# Fitting a helical minibinder to a pyrophosphokinase loop surface

How does a helix grip a surface made largely of loops, where oily side chains lie among charges and exposed backbone? Covering the oily groups is generally rewarded, but burying a polar group without a partner has a cost. This is the problem posed by our site on 2-amino-4-hydroxy-6-hydroxymethyldihydropteridine pyrophosphokinase from Bacteroidota, an enzyme of folate synthesis.

Target sequence: MIGMYHKVLISLGSNMGNRKENINQAIQSIQLRLGGILAQSPLYQSPSWGYEDNSYFNNILCLSSSMQPLELMEILLQIELIQGRKRKQTEGYLARTIDIDIVLIEGLVIDHPKLKVPHPRMHLRRFVLKPAVDIAPDWIHELKFQSLSELLIQCKDDSKIKQVG

Starting minibinder, 74 residues: DRRERRLDRKAEKIIRALAKRQSLEELEEKYQVYINMYNYFLERIGDEDADPVIFYRSLLDRLFKVIERRRRRQ

Modelled complex:
Amino acid sequence: MIGMYHKVLISLGSNMGNRKENINQAIQSIQLRLGGILAQSPLYQSPSWGYEDNSYFNNILCLSSSMQPLELMEILLQIELIQGRKRKQTEGYLARTIDIDIVLIEGLVIDHPKLKVPHPRMHLRRFVLKPAVDIAPDWIHELKFQSLSELLIQCKDDSKIKQVG
Amino acid sequence: DRRERRLDRKAEKIIRALAKRQSLEELEEKYQVYINMYNYFLERIGDEDADPVIFYRSLLDRLFKVIERRRRRQ
């Protein structure tokens, strides 16, 4: 098969610094390194845990790629690393961070020690499902045989997320 | 049977939504995706009566009809 392309859903998240700018910077890096961005979801804010000022901003990208999944994963990890993922300290919070995860690759099931697709917990996370439905409502979860719209309706995560961009 | 009808109704709902939103070219791409998933589950499970295999067969049958109708209108 020549040039087989797959649609890929990518989750972006940031809970440090200028969270919106961190996500925008990651999208620019993905566009530069990979190309093929077909859609971007709105940006959502999840509730903070307790009184911390570290709520997550999240969105979903859809991109088209012919790259091997493990190679794609490695490029996304490089983008994460270069942009500077920093761990939150208990008493000295500093950082700018970005989390980048492969959520789905349309038509593929991958069960590799380094990469599981569909992401094993995506259906439990409203902050993934809601933005994913915004841009790919009819995508069938390859292992659950339900559209993302139906998964969002069934999702037991009742977190009150808010669109912020 | 009852199980097959449930899976077929799931497939029908999905295809109806796709047909409203997708161009002919996009529907043809989805057809190839569903063929790949059908073959994946059939090879892995080895049972044509397994739920995933029935489900993707229903998707393919229904999507084919939508694609054929659109091709005739072009």
């Amino acid at each position: 098969m020549i040039g087989m392309y797959h649609k890929v859903l990518i989750s972006l998240g940031s809970n440090m610094g200028n969270r919106k700018e961190n996500i925008n910077q990651a999208i620019q890096s993905i566009q530069l390194r990979l190309g093929g961005i077909l859609a971007q979801s709105p940006l959502y804010q999840s509730p903070s845990w307790g009184y911390e000022d570290n709520s997550y901003f999240n969105n979903i990208l859809c991109l088209s790629s012919s790259m091997q999944p493990l190679e794609l994963m490695e490029i996304l990890l490089q983008i994460e690393l270069i942009q500077g993922r920093k761990r939150k300290q208990t008493e000295g919070y500093l950082a700018r961070t970005i989390d980048i995860d492969i959520v789905l690759i349309e038509g593929l099931v991958i069960d590799h020690p380094k990469l599981k697709v569909p992401h094993p917990r995506m259906h439990l996370r409203r902050f993934v499902l809601k933005p994913a439905v915004d841009i790919a409502p009819d995508w069938i979860h390859e292992l659950k045989f339900q559209s993302l719209s139906e998964l969002l309706i069934q999702c037991k995560d009742d977190s009150k997320i808010k669109q912020v961009g | 049977d009852r199980r097959e009808r449930r899976l077929d109704r799931k497939a029908e709902k999905i295809i109806r939504a796709l047909a409203k939103r997708q161009s002919l070219e996009e529907l043809e791409e989805k057809y190839q995706v569903y063929i790949n998933m059908y073959n994946y589950f059939l090879e892995r499970i080895g049972d044509e009566d397994a739920d995933p295999v029935i489900f993707y067969r229903s998707l393919l049958d229904r999507l084919f009809k939508v694609i054929e109708r659109r091709r005739r209108r072009q």

Every structure and effect described here comes from computer prediction, and none from measurement. Each trial mutates the template, meaning the best design so far, and is judged against it.

## The rim around the target's Glu106

Q: What does Val33→His do in the binder's helix 2?

A: The design is less likely to bind, by the model. Valine packs against the target's Glu106. Histidine keeps that contact, reaches His6 and Gly107, and hydrogen-bonds to the Glu106 backbone. These gains do not explain the loss, though partly burying a polar ring may carry a cost.

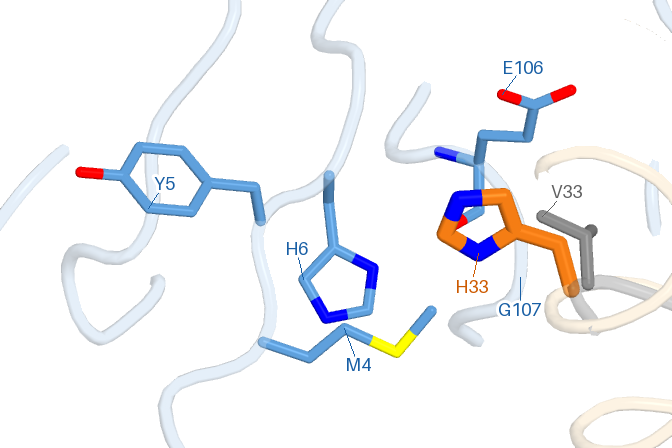
Val33→His beside target His6, Glu106 and Gly107, with the old side chain gray, the new one orange and target residues blue. The close-ups each come from a single predicted structure, whose polar contacts are dashed; the text goes by what most predictions agree on, which may be fewer bonds.

Q: And Glu29→Tyr, one turn earlier?

A: This mutation is computed to be favorable and enters the template. Glutamate has no lasting contact, whereas tyrosine lies against the target's Lys7 and Glu106, hydrogen-bonding to the Lys7 backbone and to Glu106. The binder's Glu26 also gains a salt bridge to Lys7. A ring tipped with a hydroxyl seems suited to a rim offering both packing and polar partners.

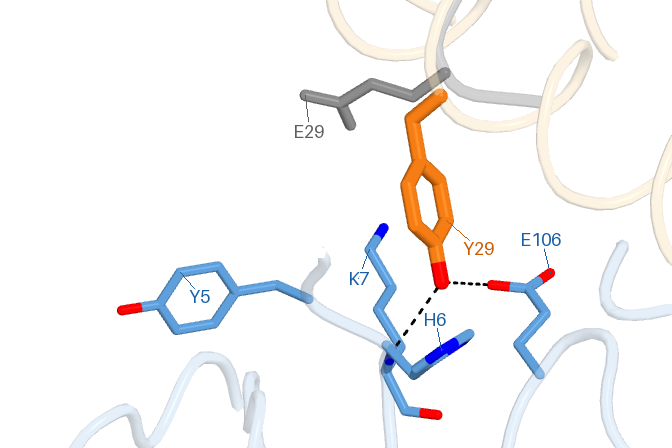
Glu29→Tyr with target Tyr5, His6, Lys7 and Glu106.

## Around the target's Ile140 and Phe145

Q: In helix 3, what follows from Tyr56→Val?

A: By the model, binding becomes far less likely. Tyrosine rests on the target's Phe145, and with valine the binder cannot be placed reliably. Valine may be too short to cover that ring.

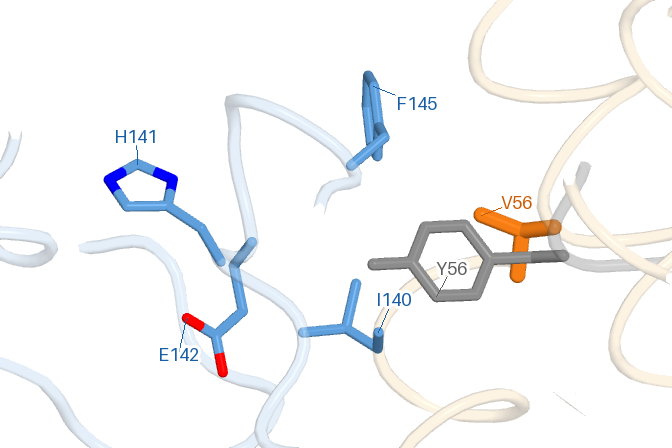
Tyr56→Val near target Ile140, His141, Glu142 and Phe145.

Q: What about its neighbor, with Phe55→Met?

A: The change is computed to be strongly unfavorable. Phenylalanine touches the target's Ile140 and Phe145, while methionine keeps only Phe145. A flexible chain probably fills this space less well than a broad, rigid ring.

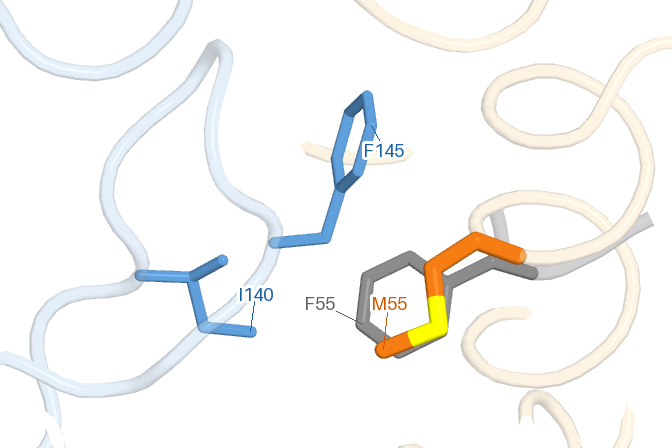
Phe55→Met with target Ile140 and Phe145.

Q: How does Lys10→Met fare in helix 1?

A: It is computed to be about neutral. Lysine hydrogen-bonds to the backbone of the target's Phe145, a residue that methionine only grazes. Meanwhile the binder's Tyr29 and Gln32 pick up the target's Met4. The hydrogen bond appears dispensable, or its loss is offset.

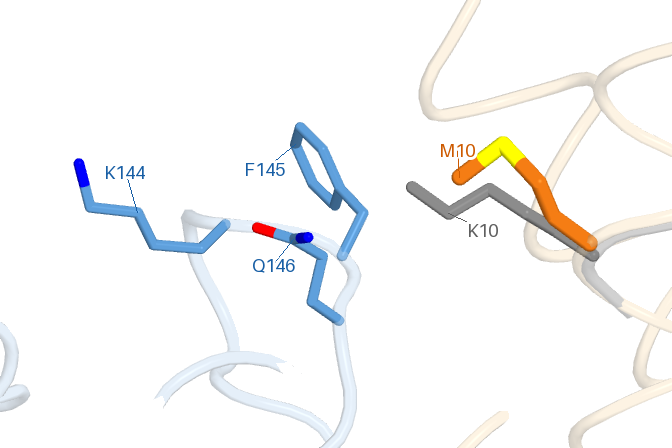
Lys10→Met beside target Lys144, Phe145 and Gln146.

Q: What happens with Ile14→Leu, an exchange of isomers?

A: The design is much more likely to bind, by the model, and becomes the template. Leucine retains isoleucine's packing on the target's Ile140 and adds Ser147, while the binder's Gln22 gains a hydrogen bond to Asp138. Branching farther from the backbone plausibly puts the same bulk where it fits better.

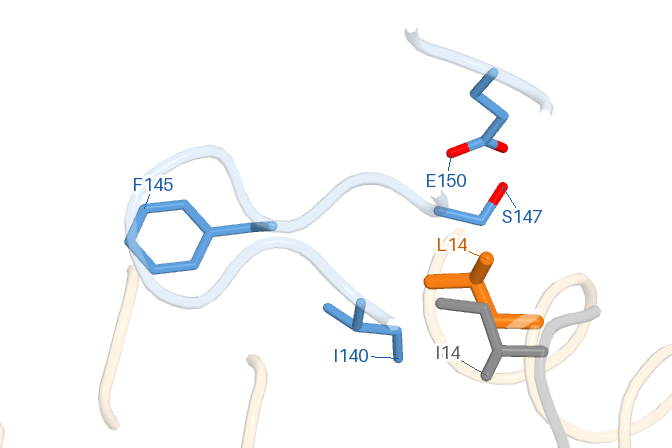
Ile14→Leu with target Ile140, Phe145, Ser147 and Glu150.

## The target's Asp138 and the face opposite helix 2

Q: What comes of Leu18→Pro/Tyr29→Asn/Met37→Tyr?

A: The set is computed to be highly unfavorable, and no dependable complex emerges. In the template, Leu18 contacts the target's Asp138, Tyr29 holds Lys7 and Glu106, and Met37 lies on Gly107 and Glu142. Proline could disrupt helix 1, asparagine lacks the ring's reach, and tyrosine could crowd position 37. We cannot separate these causes.

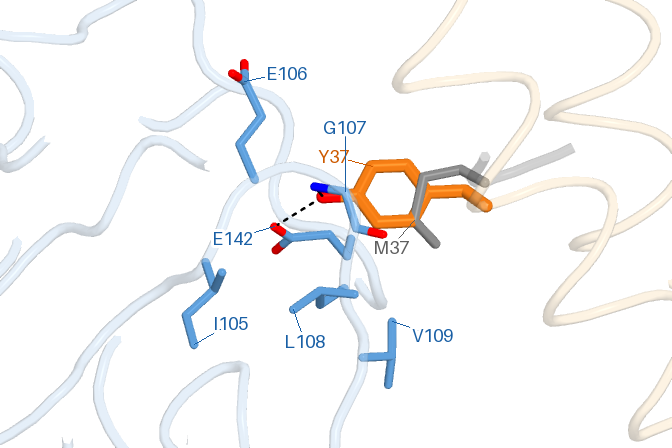
Met37→Tyr among target Glu106, Gly107, Val109 and Glu142.

Q: Now take Lys13→Tyr/Leu18→Met/Arg21→His, all in helix 1. What changes?

A: The design is about as likely to bind as before, by the model. Tyrosine, like lysine, only brushes the target's Glu150, and methionine takes over leucine's packing on Asp138. Histidine gives up arginine's packing and salt bridge with Asp138, and the binder's Gln22 loses its hydrogen bond there. This edge seems tolerant, perhaps because water competes for such pairings.

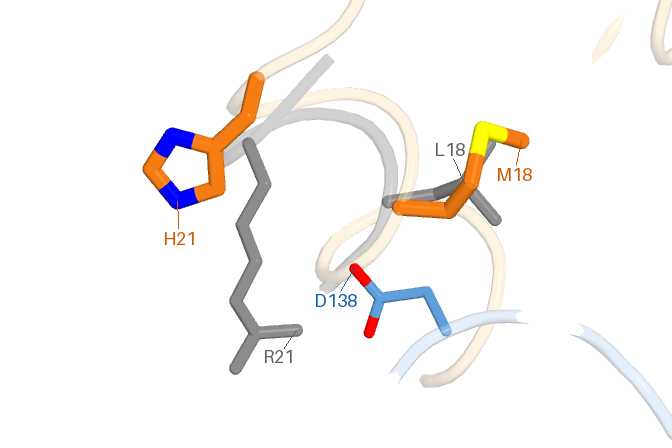
Leu18→Met and Arg21→His beside target Asp138.

Q: What is the effect of Tyr40→Ala in helix 2?

A: The computed effect is sharply unfavorable. Tyrosine covers the target's Val109, which alanine does not reach. The binder's Lys10 and Lys30 also lose their hydrogen bond to Phe145 and packing on Glu106, respectively, although Tyr29 gains Met4. The ring may both shield Val109 and help seat the binder.

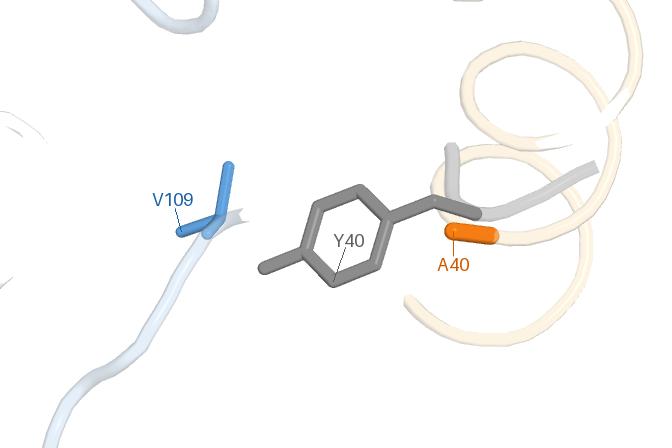
Tyr40→Ala with target Val109.

Q: How about Met37→Phe alone?

A: Binding is far less likely, by the model. Methionine fits against the target's Gly107 and Glu142, but phenylalanine yields no trustworthy arrangement. Packing over glycine means approaching the backbone closely, which may leave too little room for a ring.

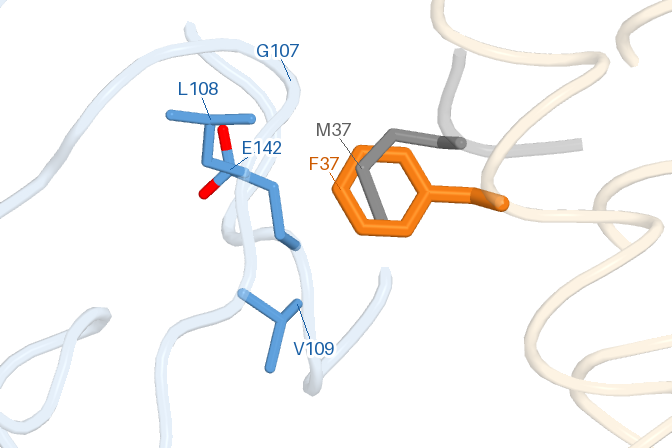
Met37→Phe facing target Gly107, Leu108, Val109 and Glu142.

Q: Where does Ala17→Arg/Arg21→Asn/Tyr29→Thr lead?

A: Together they are computed to be unfavorable. Alanine hardly meets the target's Asp138, whereas Arg17 forms a salt bridge with it, and Asn21 trades the old salt bridge for a hydrogen bond. Threonine loses tyrosine's hold on Lys7 and Glu106. The binder's Gln22 hydrogen bond and Lys30 packing also go. Losing the ring is a plausible cause, though this trial does not isolate it.

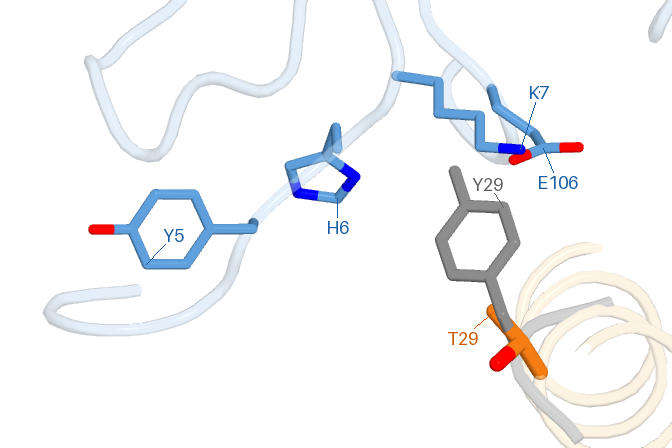
Tyr29→Thr with target Tyr5, His6, Lys7 and Glu106.

## The apolar patch and its border

Q: What do we get from Gln22→Tyr/Phe41→Tyr/Leu59→Tyr?

A: The model makes this design much less likely to bind. At loop position 22, a hydrogen bond to the target's Asp138 dwindles to a glancing touch. Position 41, in helix 2, exchanges packing on Leu143 and Phe145 for hydrogen bonds to the Glu142 and Leu143 backbone. Position 59 stays on Ile140. The binder's Tyr34 gains hydrogen bonds to Glu106 and the Ile140 backbone, while Arg21 and Lys30 lose packing. The new polar contacts apparently cannot repay what the set disturbs.

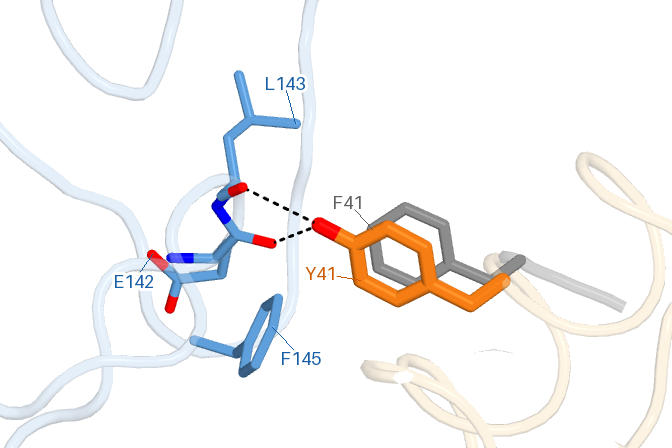
Phe41→Tyr beside target Glu142, Leu143 and Phe145.

Q: How does Leu59→Ile play out in helix 3?

A: It is computed to make little difference. Leucine packs on the target's Ile140, isoleucine scarcely reaches it, and the binder's Lys30 stops packing on Glu106. A close fit at position 59 seems optional.

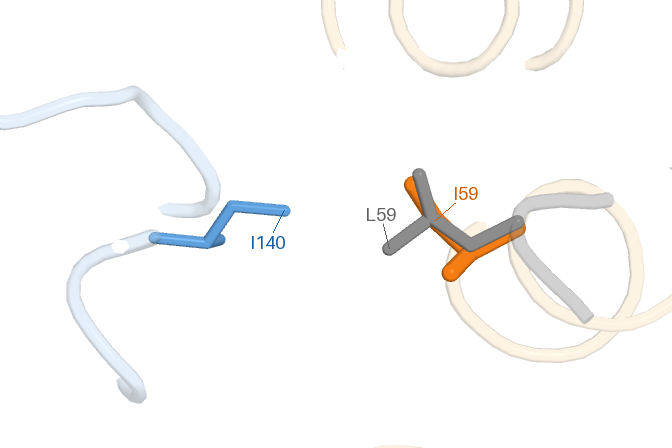
Leu59→Ile with target Ile140.

Q: And Phe55→Val?

A: This one is computed to be very unfavorable. The ring's contacts with the target's Ile140 and Phe145 both vanish. Taken with the methionine result, this suggests that position 55 needs size and shape as well as hydrophobicity.

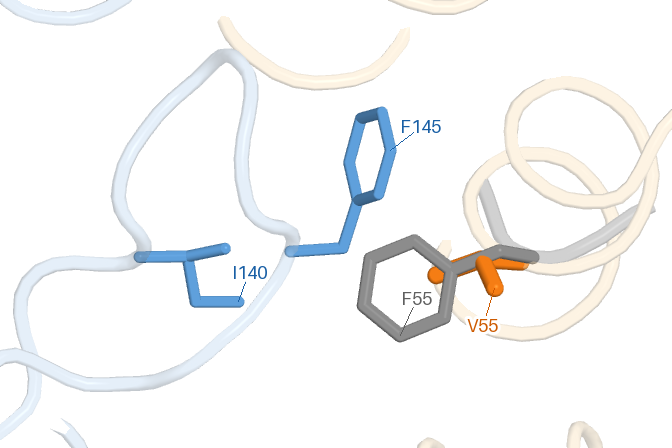
Phe55→Val near target Ile140 and Phe145.

Q: What does Arg21→Asn do by itself?

A: By the model, the likelihood of binding barely moves. The packing and salt bridge with the target's Asp138 disappear, as does the binder's Gln22 hydrogen bond, while Gln32 gains Met4. This points toward the other mutations as the source of the loss in Ala17→Arg/Arg21→Asn/Tyr29→Thr.

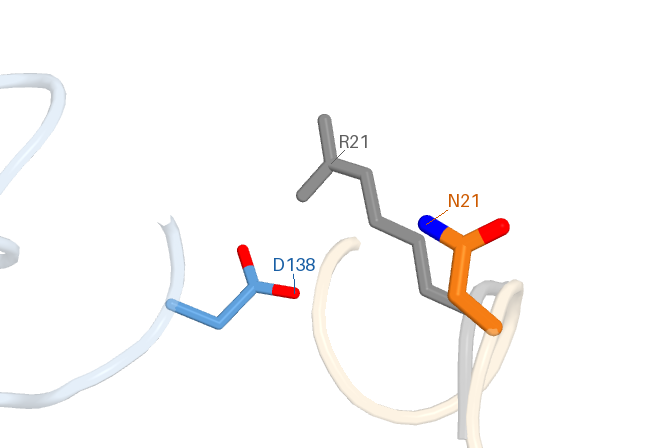
Arg21→Asn beside target Asp138.

Q: What results from Leu18→Ile/Met37→Leu/Tyr56→Ile?

A: The design is more likely to bind, by the model, so all three join the template. Position 18 shifts from the target's Asp138 to Ile140, a more natural partner for a hydrocarbon. Leu37 keeps Gly107 and Glu142, and Ile56 keeps Phe145, so position 56 need not be aromatic here. The binder's Tyr29 adds His6 and Phe41 adds Val109, while Phe55 loses Ile140, Gln22 its hydrogen bond and Lys30 its packing. The credit belongs to the set.

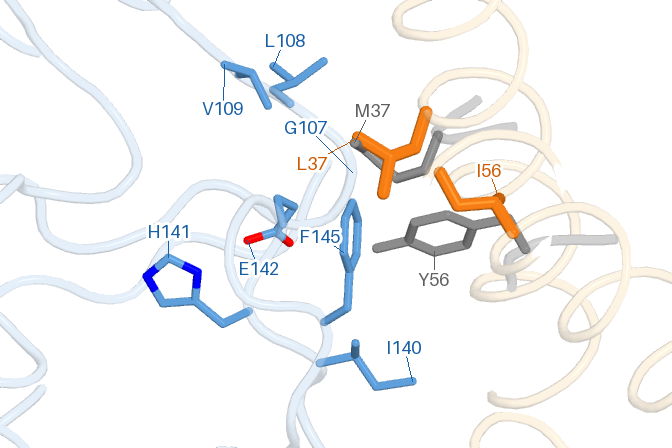
Met37→Leu and Tyr56→Ile with target Gly107, Ile140, Glu142 and Phe145.

Q: What follows from Leu37→Tyr/Phe41→Tyr/Phe55→Lys?

A: The combination is computed to be severely unfavorable, with no credible placement of the binder. The template's Leu37 covers the target's Gly107 and Glu142, Phe41 covers Val109, Leu143 and Phe145, and Phe55 meets Phe145. Crowding, a buried hydroxyl or a buried charge could each contribute.

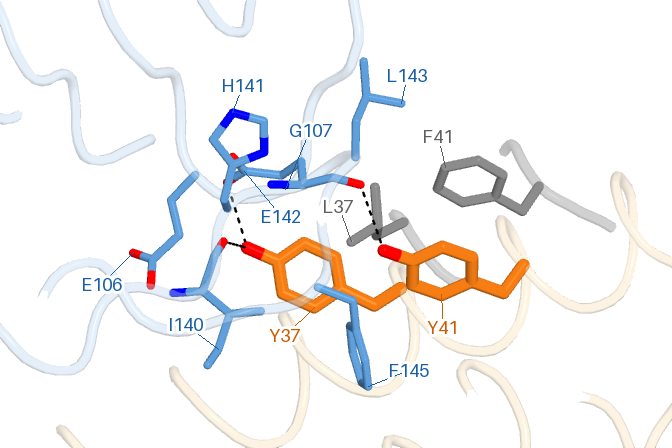
Leu37→Tyr and Phe41→Tyr among target Gly107, Glu142, Leu143 and Phe145.

## What this target asks of a binder

The best design carries Ile14→Leu/Leu18→Ile/Glu29→Tyr/Met37→Leu/Tyr56→Ile. By the model, it is far more likely to bind than the starting design, and its interface is predicted with confidence.

Best sequence: DRRERRLDRKAEKLIRAIAKRQSLEELEYKYQVYINLYNYFLERIGDEDADPVIFIRSLLDRLFKVIERRRRRQ

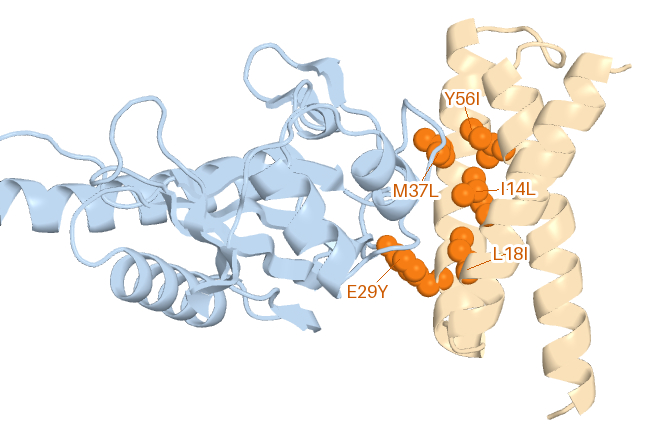
The whole complex, with the target pale blue, the binder pale orange and side chains that differ from the start as orange spheres.

The predictions favor well-fitted apolar cover over the target's Val109, Ile140, Leu143 and Phe145. On the binder, that means leucine at 14, tyrosine at 40, phenylalanine at 55, and tyrosine or isoleucine at 56. Phenylalanine at 41 and isoleucine at 18 fit this picture, though both positions were varied only in combination. Position 37 suits methionine or leucine, and Tyr29 supplies packing and hydrogen bonds at the target's Lys7 and Glu106. The binder's positions 10, 21 and 59 allow some latitude.

The predictions disfavor rings at 37, histidine at 33, alanine at 40, methionine or valine at 55, and valine at 56. They also caution against trading apolar packing for extra hydrogen bonds.